Student: The target is a bacterial HMA domain-containing protein: MADYQFSLIIKTALMDHDHILDATDALGNAGCLDASIRGHADGMELLFERTASSLQVAISSAVSDVESAGYRVSRVQMEREAIPV

The starting nanobody, numbered sequentially along its chain, is: QVQLQESGGGLVQPGGSLRLSCAASGFAVGDYKISWVRQAPEKGLEWVSTITARDGIPYYKDSVKGRFTVSRDNAKNTLYLQMNSLKPEDAAQYYCARRLEDDDGNGYSYRWLRGQGTQVTVSS

Co-folded model of the target and the binder:
Amino acid sequence: MADYQFSLIIKTALMDHDHILDATDALGNAGCLDASIRGHADGMELLFERTASSLQVAISSAVSDVESAGYRVSRVQMEREAIPV
Amino acid sequence: QVQLQESGGGLVQPGGSLRLSCAASGFAVGDYKISWVRQAPEKGLEWVSTITARDGIPYYKDSVKGRFTVSRDNAKNTLYLQMNSLKPEDAAQYYCARRLEDDDGNGYSYRWLRGQGTQVTVSS
Repeated sequence: MADYQFSLIIKTALMDHDHILDATDALGNAGCLDASIRGHADGMELLFERTASSLQVAISSAVSDVESAGYRVSRVQMEREAIPV
Repeated sequence: QVQLQESGGGLVQPGGSLRLSCAASGFAVGDYKISWVRQAPEKGLEWVSTITARDGIPYYKDSVKGRFTVSRDNAKNTLYLQMNSLKPEDAAQYYCARRLEDDDGNGYSYRWLRGQGTQVTVSS
């Protein structure tokens, strides 16, 4: 098991503060409690620090959690410093 | 410094009962929505229950309705999860969790505060 750091980008309709709060609650209830959520007008960025057996498992489980909350993942991002060596 | 600390886990037989505690520090437990979540080995986090801020309205995952009860004691600044009729599938590390703002409250940046968890083991 290792910790993997990556971001999931969610593209969605125009969001205000109340929409971001509701989304944060829905995502938390779906298992995204190991993420930091940043909202903006056209979506959200979820920065995960997920413990898993592999990077693939970390990303796929995070995508599954986000989509079970009713949001669509549009992109996965990793900073160079987060790429496993 | 805000903190949550879970306790009350242990070993219990199927059909048994446990009461978990979630002690809050640095904030009033009644001012925030707080959730119980659990994680079995090699599995993702699973939502169990939520209690709303102020009014204290409980919500439960369908599989635990009628068996689990969340409650809050504002005087002790502690949240409880009473677990009855425990089943093997309830065995997990249990956490309580609260939303945190990362910025000074003016941004749209959030994360989750949780403790180290407490282990529930159900064995025949």

Tutor: All structures and outcomes here come from computed predictions of the interface, not from measured affinities.

Student: What does D102L do in the binder's CDR3 loop?

Tutor: Predicted affinity increases, and this design becomes the template for further mutations. Asp102 only grazes target Ser36, as does Leu102. A negative charge gives way to a hydrophobic side chain, but the contacts don't explain the gain.

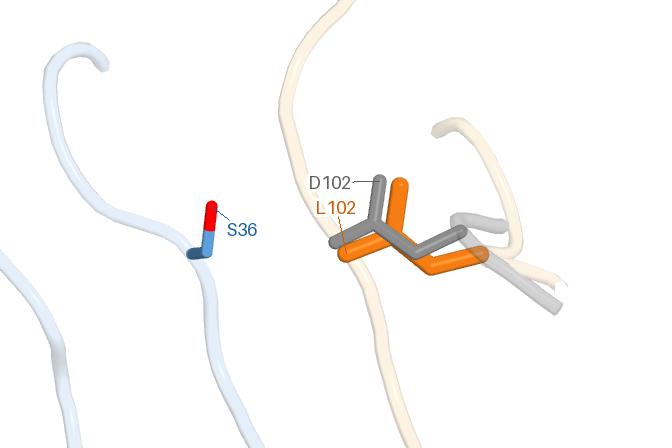
D102L beside target Ser36, with the old side chain gray, the new one orange and the target blue. Throughout, dashed lines are the polar contacts of just the one model drawn; the description keeps to bonds found in a majority of the models.

Student: And S109A, also in CDR3?

Tutor: Computed binding is about the same, so the template keeps serine. Ser109 brushes target Ile37 and Arg38. Alanine, without the hydroxyl, rests against Arg38, while binder Tyr108 stops packing against target Gly39. These changes may offset each other.

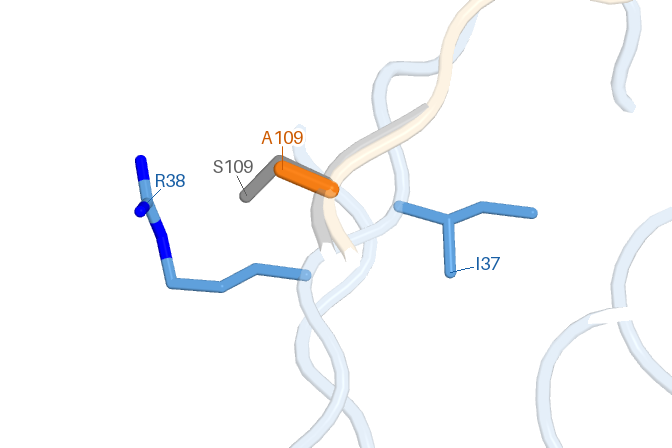
S109A with target Ile37 and Arg38.

Student: What about G30R in CDR1?

Tutor: Predicted affinity is essentially unchanged, and the mutation is dropped. Neither glycine nor the long, positive arginine makes lasting contact with the target, which probably explains the indifference.

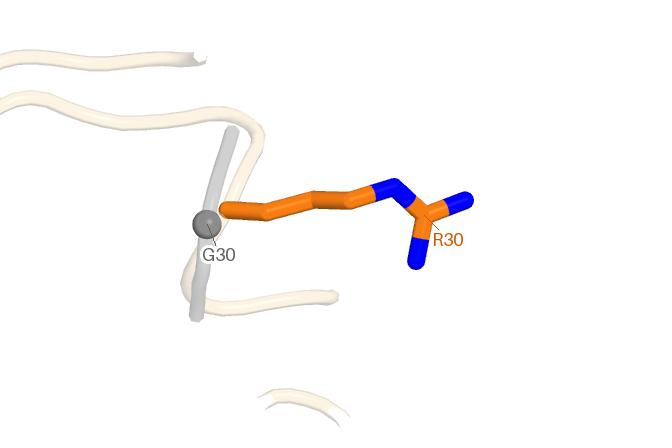
G30R, with no target residue near enough to draw.

Student: How does G107E fare in CDR3?

Tutor: This design is more likely to bind, by the model, so G107E joins D102L in the template. Gly107 skims target His17, whereas Glu107 has no stable partner. However, neighbouring binder Asn106 gains a hydrogen bond to the backbone of target Gly39. Replacing flexible glycine may favor a loop shape that allows it.

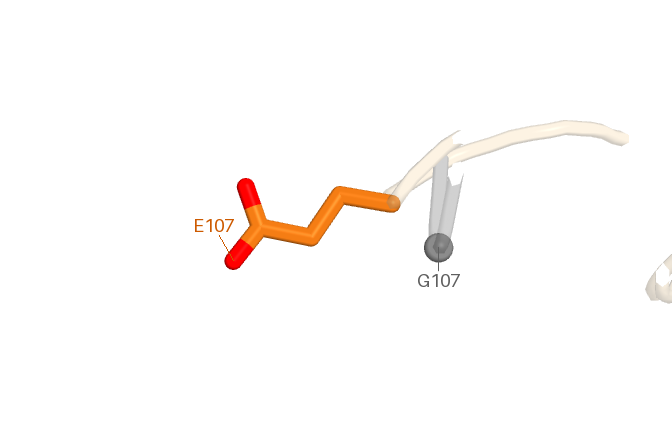
G107E, with no target residue within drawing range.

Student: What happens with Y110R, further along CDR3?

Tutor: Predicted affinity decreases. Tyr110 lies against Ile20, Leu21 and Thr24 on a target helix, hydrogen-bonds to target His17 and pairs its backbone with target Ile37. Arginine keeps all but the Ile20 contact, while binder Asn106 leaves target Arg38. New contacts by binder Arg99, Tyr108 and Trp112 don't compensate. A charged chain probably suits this largely hydrophobic patch less than a ring, and tyrosine stays.

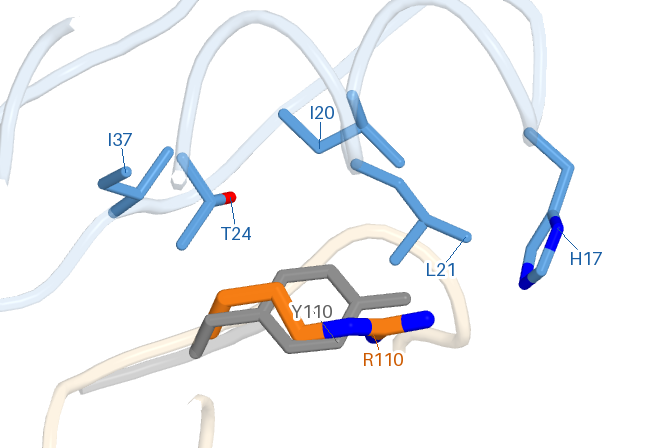
Y110R with target His17, Ile20, Leu21, Thr24 and Ile37.

Student: And Y108S, in the same loop?

Tutor: Computed binding goes down. Tyr108 covers target His17 and Ile20 and forms a backbone hydrogen bond with target Gly39. Serine preserves that bond but seems too short to reach the helix. Binder Asn106 also loses its bond to Gly39. The template is unchanged.

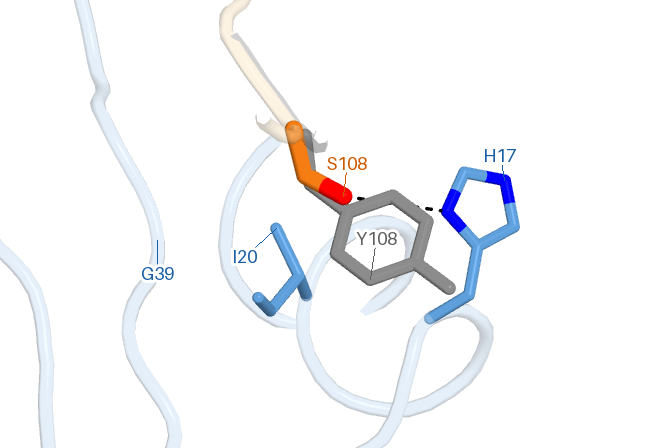
Y108S with target His17, Ile20 and Gly39.

Student: What does N106D do in CDR3?

Tutor: Predicted affinity is lower, so asparagine remains. Asn106 leans on target Arg38 and hydrogen-bonds to the backbone of target Gly39; aspartate holds neither contact, despite its charge complementing arginine's. Asparagine's amide can donate a hydrogen bond, which aspartate cannot, and that may matter here.

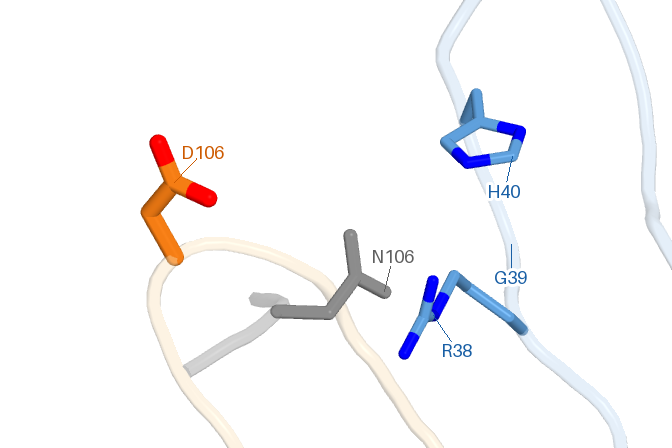
N106D with target Arg38, Gly39 and His40.

Student: How about R111N in that loop?

Tutor: By the model, it is less likely to bind, and the template keeps Arg111. Both side chains sit against target Ser36, but binder Asn106 loses its hold on target Arg38 and Gly39. The cost may therefore arise indirectly, through the loop's position.

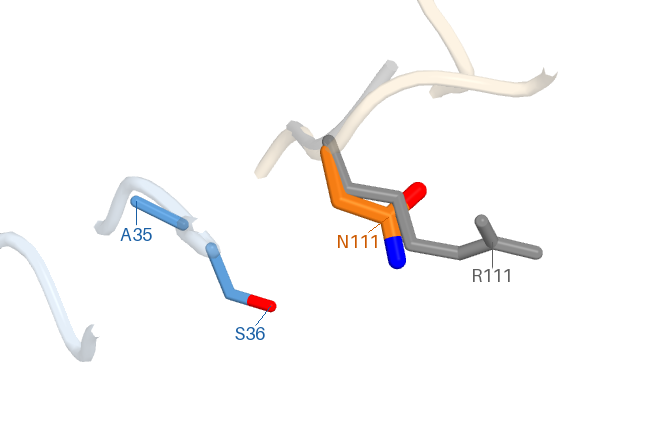
R111N with target Ala35 and Ser36.

Student: What comes of W112V, near the end of CDR3?

Tutor: Predicted affinity decreases sharply, so it is discarded. Trp112 spans target Thr24, Leu27, Gly28, Cys32, Leu33 and Ile37, bridging helix, loop and strand. With valine, the model cannot place the binder reliably. This small, branched side chain plausibly leaves too much of the site empty.

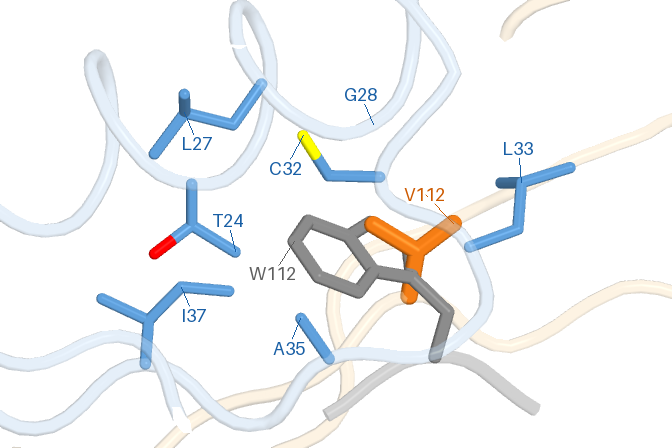
W112V with target Thr24, Leu27, Gly28, Cys32, Leu33 and Ile37.

Student: And Y108P?

Tutor: Computed binding goes down, leaving the template as it is. Proline retains a backbone bond with target Gly39 but gives up tyrosine's packing against target His17 and Ile20. Binder Asp104 loses its salt bridge to target Arg38, and binder Asn106 loses both its contacts. Besides removing the aromatic ring, proline may distort the loop.

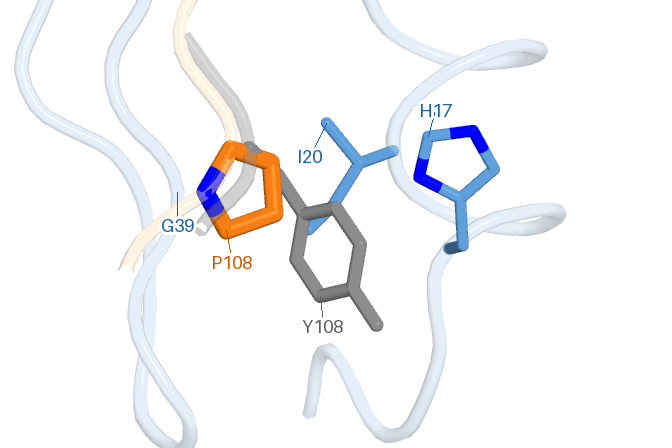
Y108P with target His17, Ile20 and Gly39.

Student: What does Y110F give?

Tutor: Lower predicted affinity, so Tyr110 stays. Phenylalanine preserves the helix packing and the backbone bond with target Ile37, but has no hydroxyl to bond with target His17. Binder Asn106 loses its bond to target Gly39, although binder Ser35 gains one to target Asn29. Together with Y110R, this suggests that ring and polar tip both count.

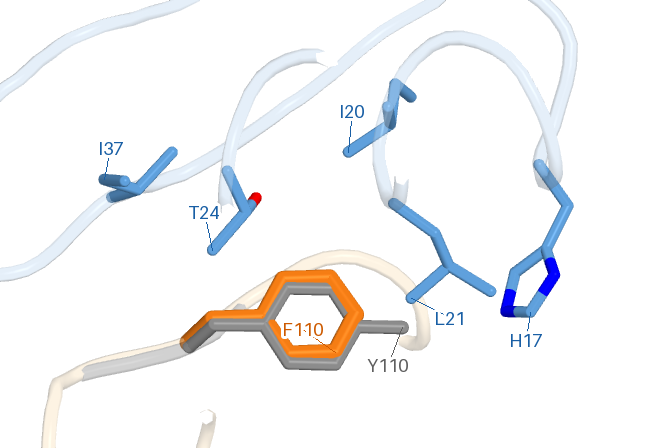
Y110F with target His17, Ile20, Leu21, Thr24 and Ile37.

Student: How does Y108Q compare with the template?

Tutor: It is less likely to bind, by the model, and is set aside. Glutamine packs against target Ile20 and Gly39 and keeps the backbone bond, but misses tyrosine's contact with target His17. The bond from binder Asn106 to Gly39 also disappears. A flexible amide seems a poor substitute for a broad ring.

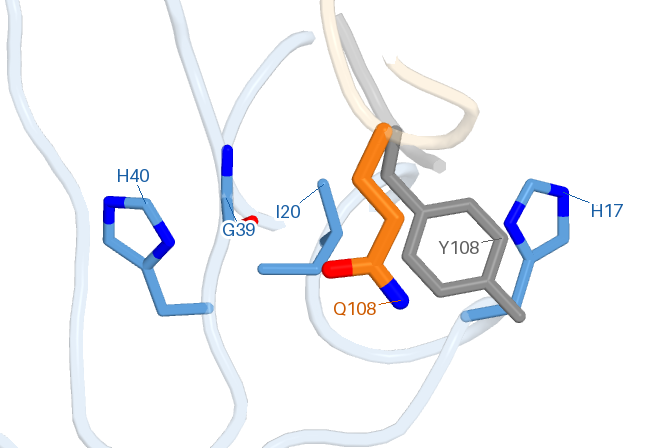
Y108Q with target His17, Ile20, Gly39 and His40.

Student: What about N106G?

Tutor: Predicted affinity decreases, and Asn106 is retained. With no side chain, glycine loses both the packing against target Arg38 and the bond to target Gly39. Since glycine is neutral, the position appears to need asparagine's contacts, beyond simply avoiding a negative charge.

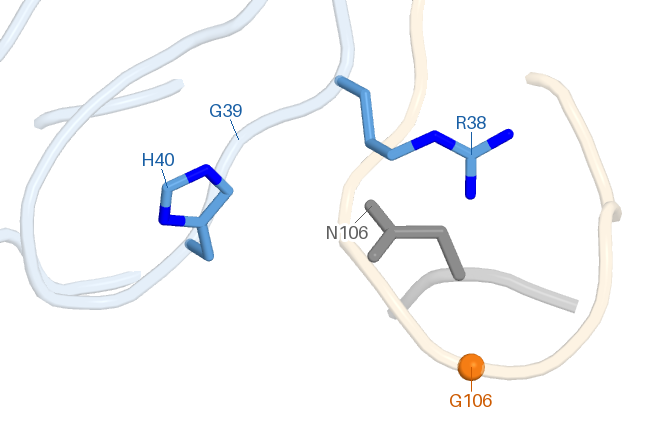
N106G with target Arg38, Gly39 and His40.

Student: And W112H?

Tutor: Computed binding goes up, and W112H enters the template alongside D102L and G107E. Histidine keeps tryptophan's packing against target Thr24, Gly28 and Leu33, gives up Leu27, Cys32 and Ile37, and adds a hydrogen bond to the Thr24 backbone. Given the valine result, a flat ring with a well-placed hydrogen-bond donor may matter more than sheer bulk.

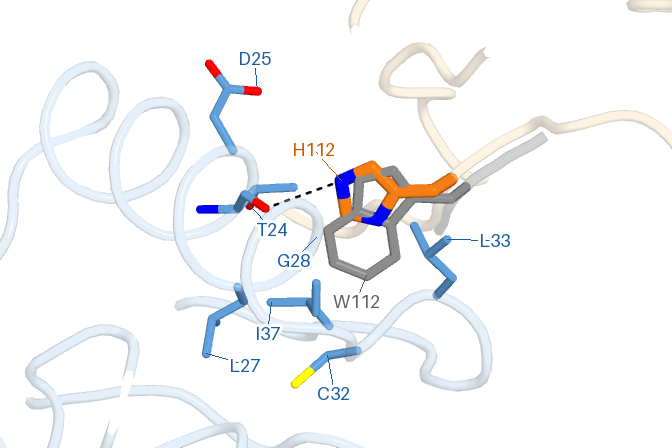
W112H with target Thr24, Leu27, Gly28, Cys32, Leu33 and Ile37.

Student: What does N106D do on this template?

Tutor: Predicted affinity is lower here too, so asparagine stays. In this template Asn106 only packs against target Arg38, and aspartate hardly reaches it. With no Gly39 bond to lose, hydrogen bonding cannot be the whole explanation; the fit against Arg38 is the common thread.

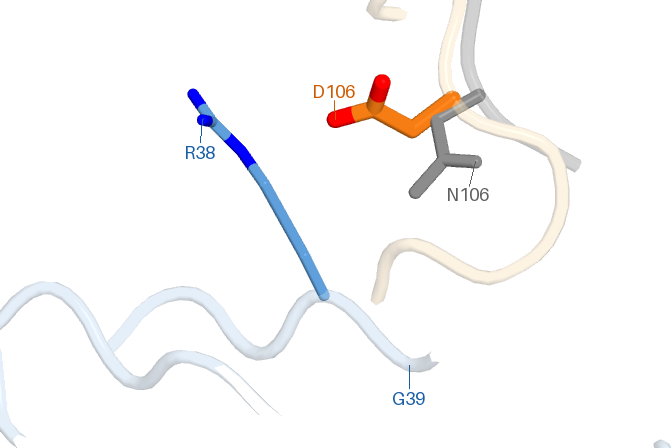
N106D with target Arg38 and Gly39.

Student: And Y108P on this template?

Tutor: The design is less likely to bind, by the model, and Tyr108 remains. Tyrosine's helix packing and backbone bond give way to glancing contacts with target Ile20, Ile37, Arg38 and Gly39, and binder Asn106 comes off Arg38. Every replacement tried at 108 loses target His17, suggesting that this contact matters.

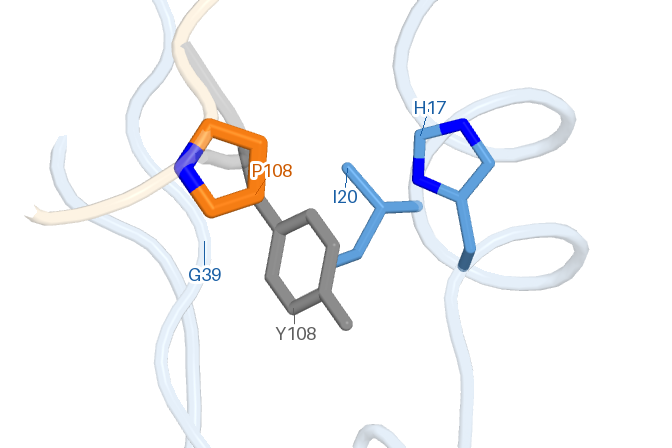
Y108P beside target His17, Ile20 and Gly39.

Student: What happens with R99H, early in CDR3?

Tutor: Computed binding goes down steeply, so the template keeps arginine. Arg99 lies along target Leu21 and Thr24 and forms a salt bridge with target Asp25. With histidine, no dependable bound arrangement emerges. Shorter and mostly uncharged, it probably cannot supply that bridge.

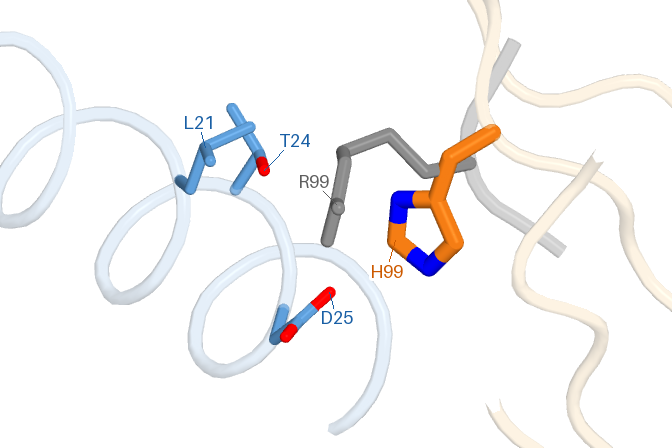
R99H with target Leu21, Thr24 and Asp25.

Student: How about S35Q in the binder's CDR1?

Tutor: Predicted affinity decreases, and serine is kept. Ser35 lightly touches target Asn29. Glutamine skims target Asp25, Gly28, Asn29 and Leu33 without gripping any, while binder Val37 gains packing against Leu33. The longer side chain might crowd the interface, but the contacts give no clear cause.

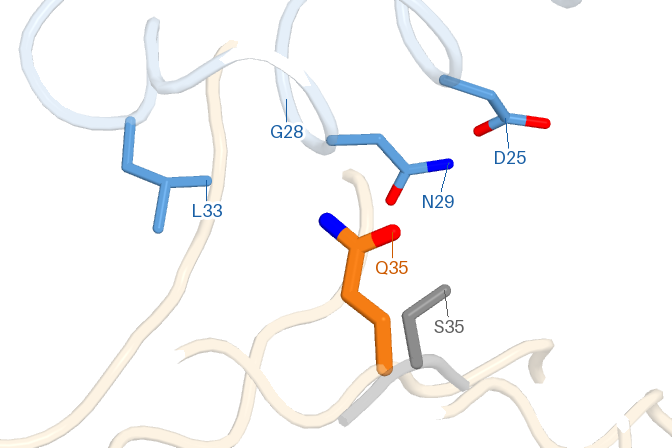
S35Q with target Asp25, Gly28, Asn29 and Leu33.

Student: Which design is best overall?

Tutor: D102L/G107E/W112H. Its predicted affinity is far higher than the starting nanobody's, and confidence in its modelled interface is moderate. Its sequence is: QVQLQESGGGLVQPGGSLRLSCAASGFAVGDYKISWVRQAPEKGLEWVSTITARDGIPYYKDSVKGRFTVSRDNAKNTLYLQMNSLKPEDAAQYYCARRLELDDGNEYSYRHLRGQGTQVTVSS

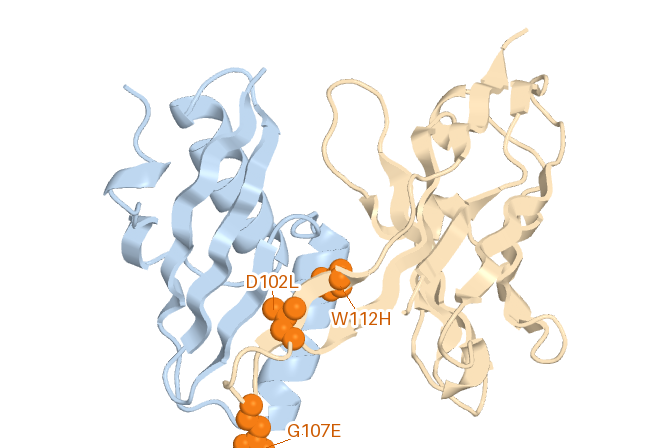
The final complex, with the target pale blue, the binder pale orange and the D102L/G107E/W112H side chains as orange spheres.

Student: What does this target want from a binder?

Tutor: The predictions favor a CDR3 that pairs its backbone with the target strand at Ile37 and Gly39 while laying rings against the helix. That means binder Tyr108 over target His17 and Ile20, binder Tyr110 over target Ile20, Leu21 and Thr24 with its hydroxyl reaching His17, and a compact, hydrogen-bonding ring, histidine, at binder position 112.

They also favor long, positive binder Arg99 facing target Asp25, and binder Asn106 against target Arg38. Binder Lys33 and Asp104 form salt bridges with those two residues respectively, though neither is tested by mutation. Leu102, Glu107 and Arg111 are preferred in the binder too, perhaps for indirect effects on the loop.

By these predictions, the binder changes to avoid are losing the aromatic ring at 108 or 112, the ring or hydroxyl at 110 or the amide at 106, shortening Arg99 to histidine, and enlarging Ser35 to glutamine.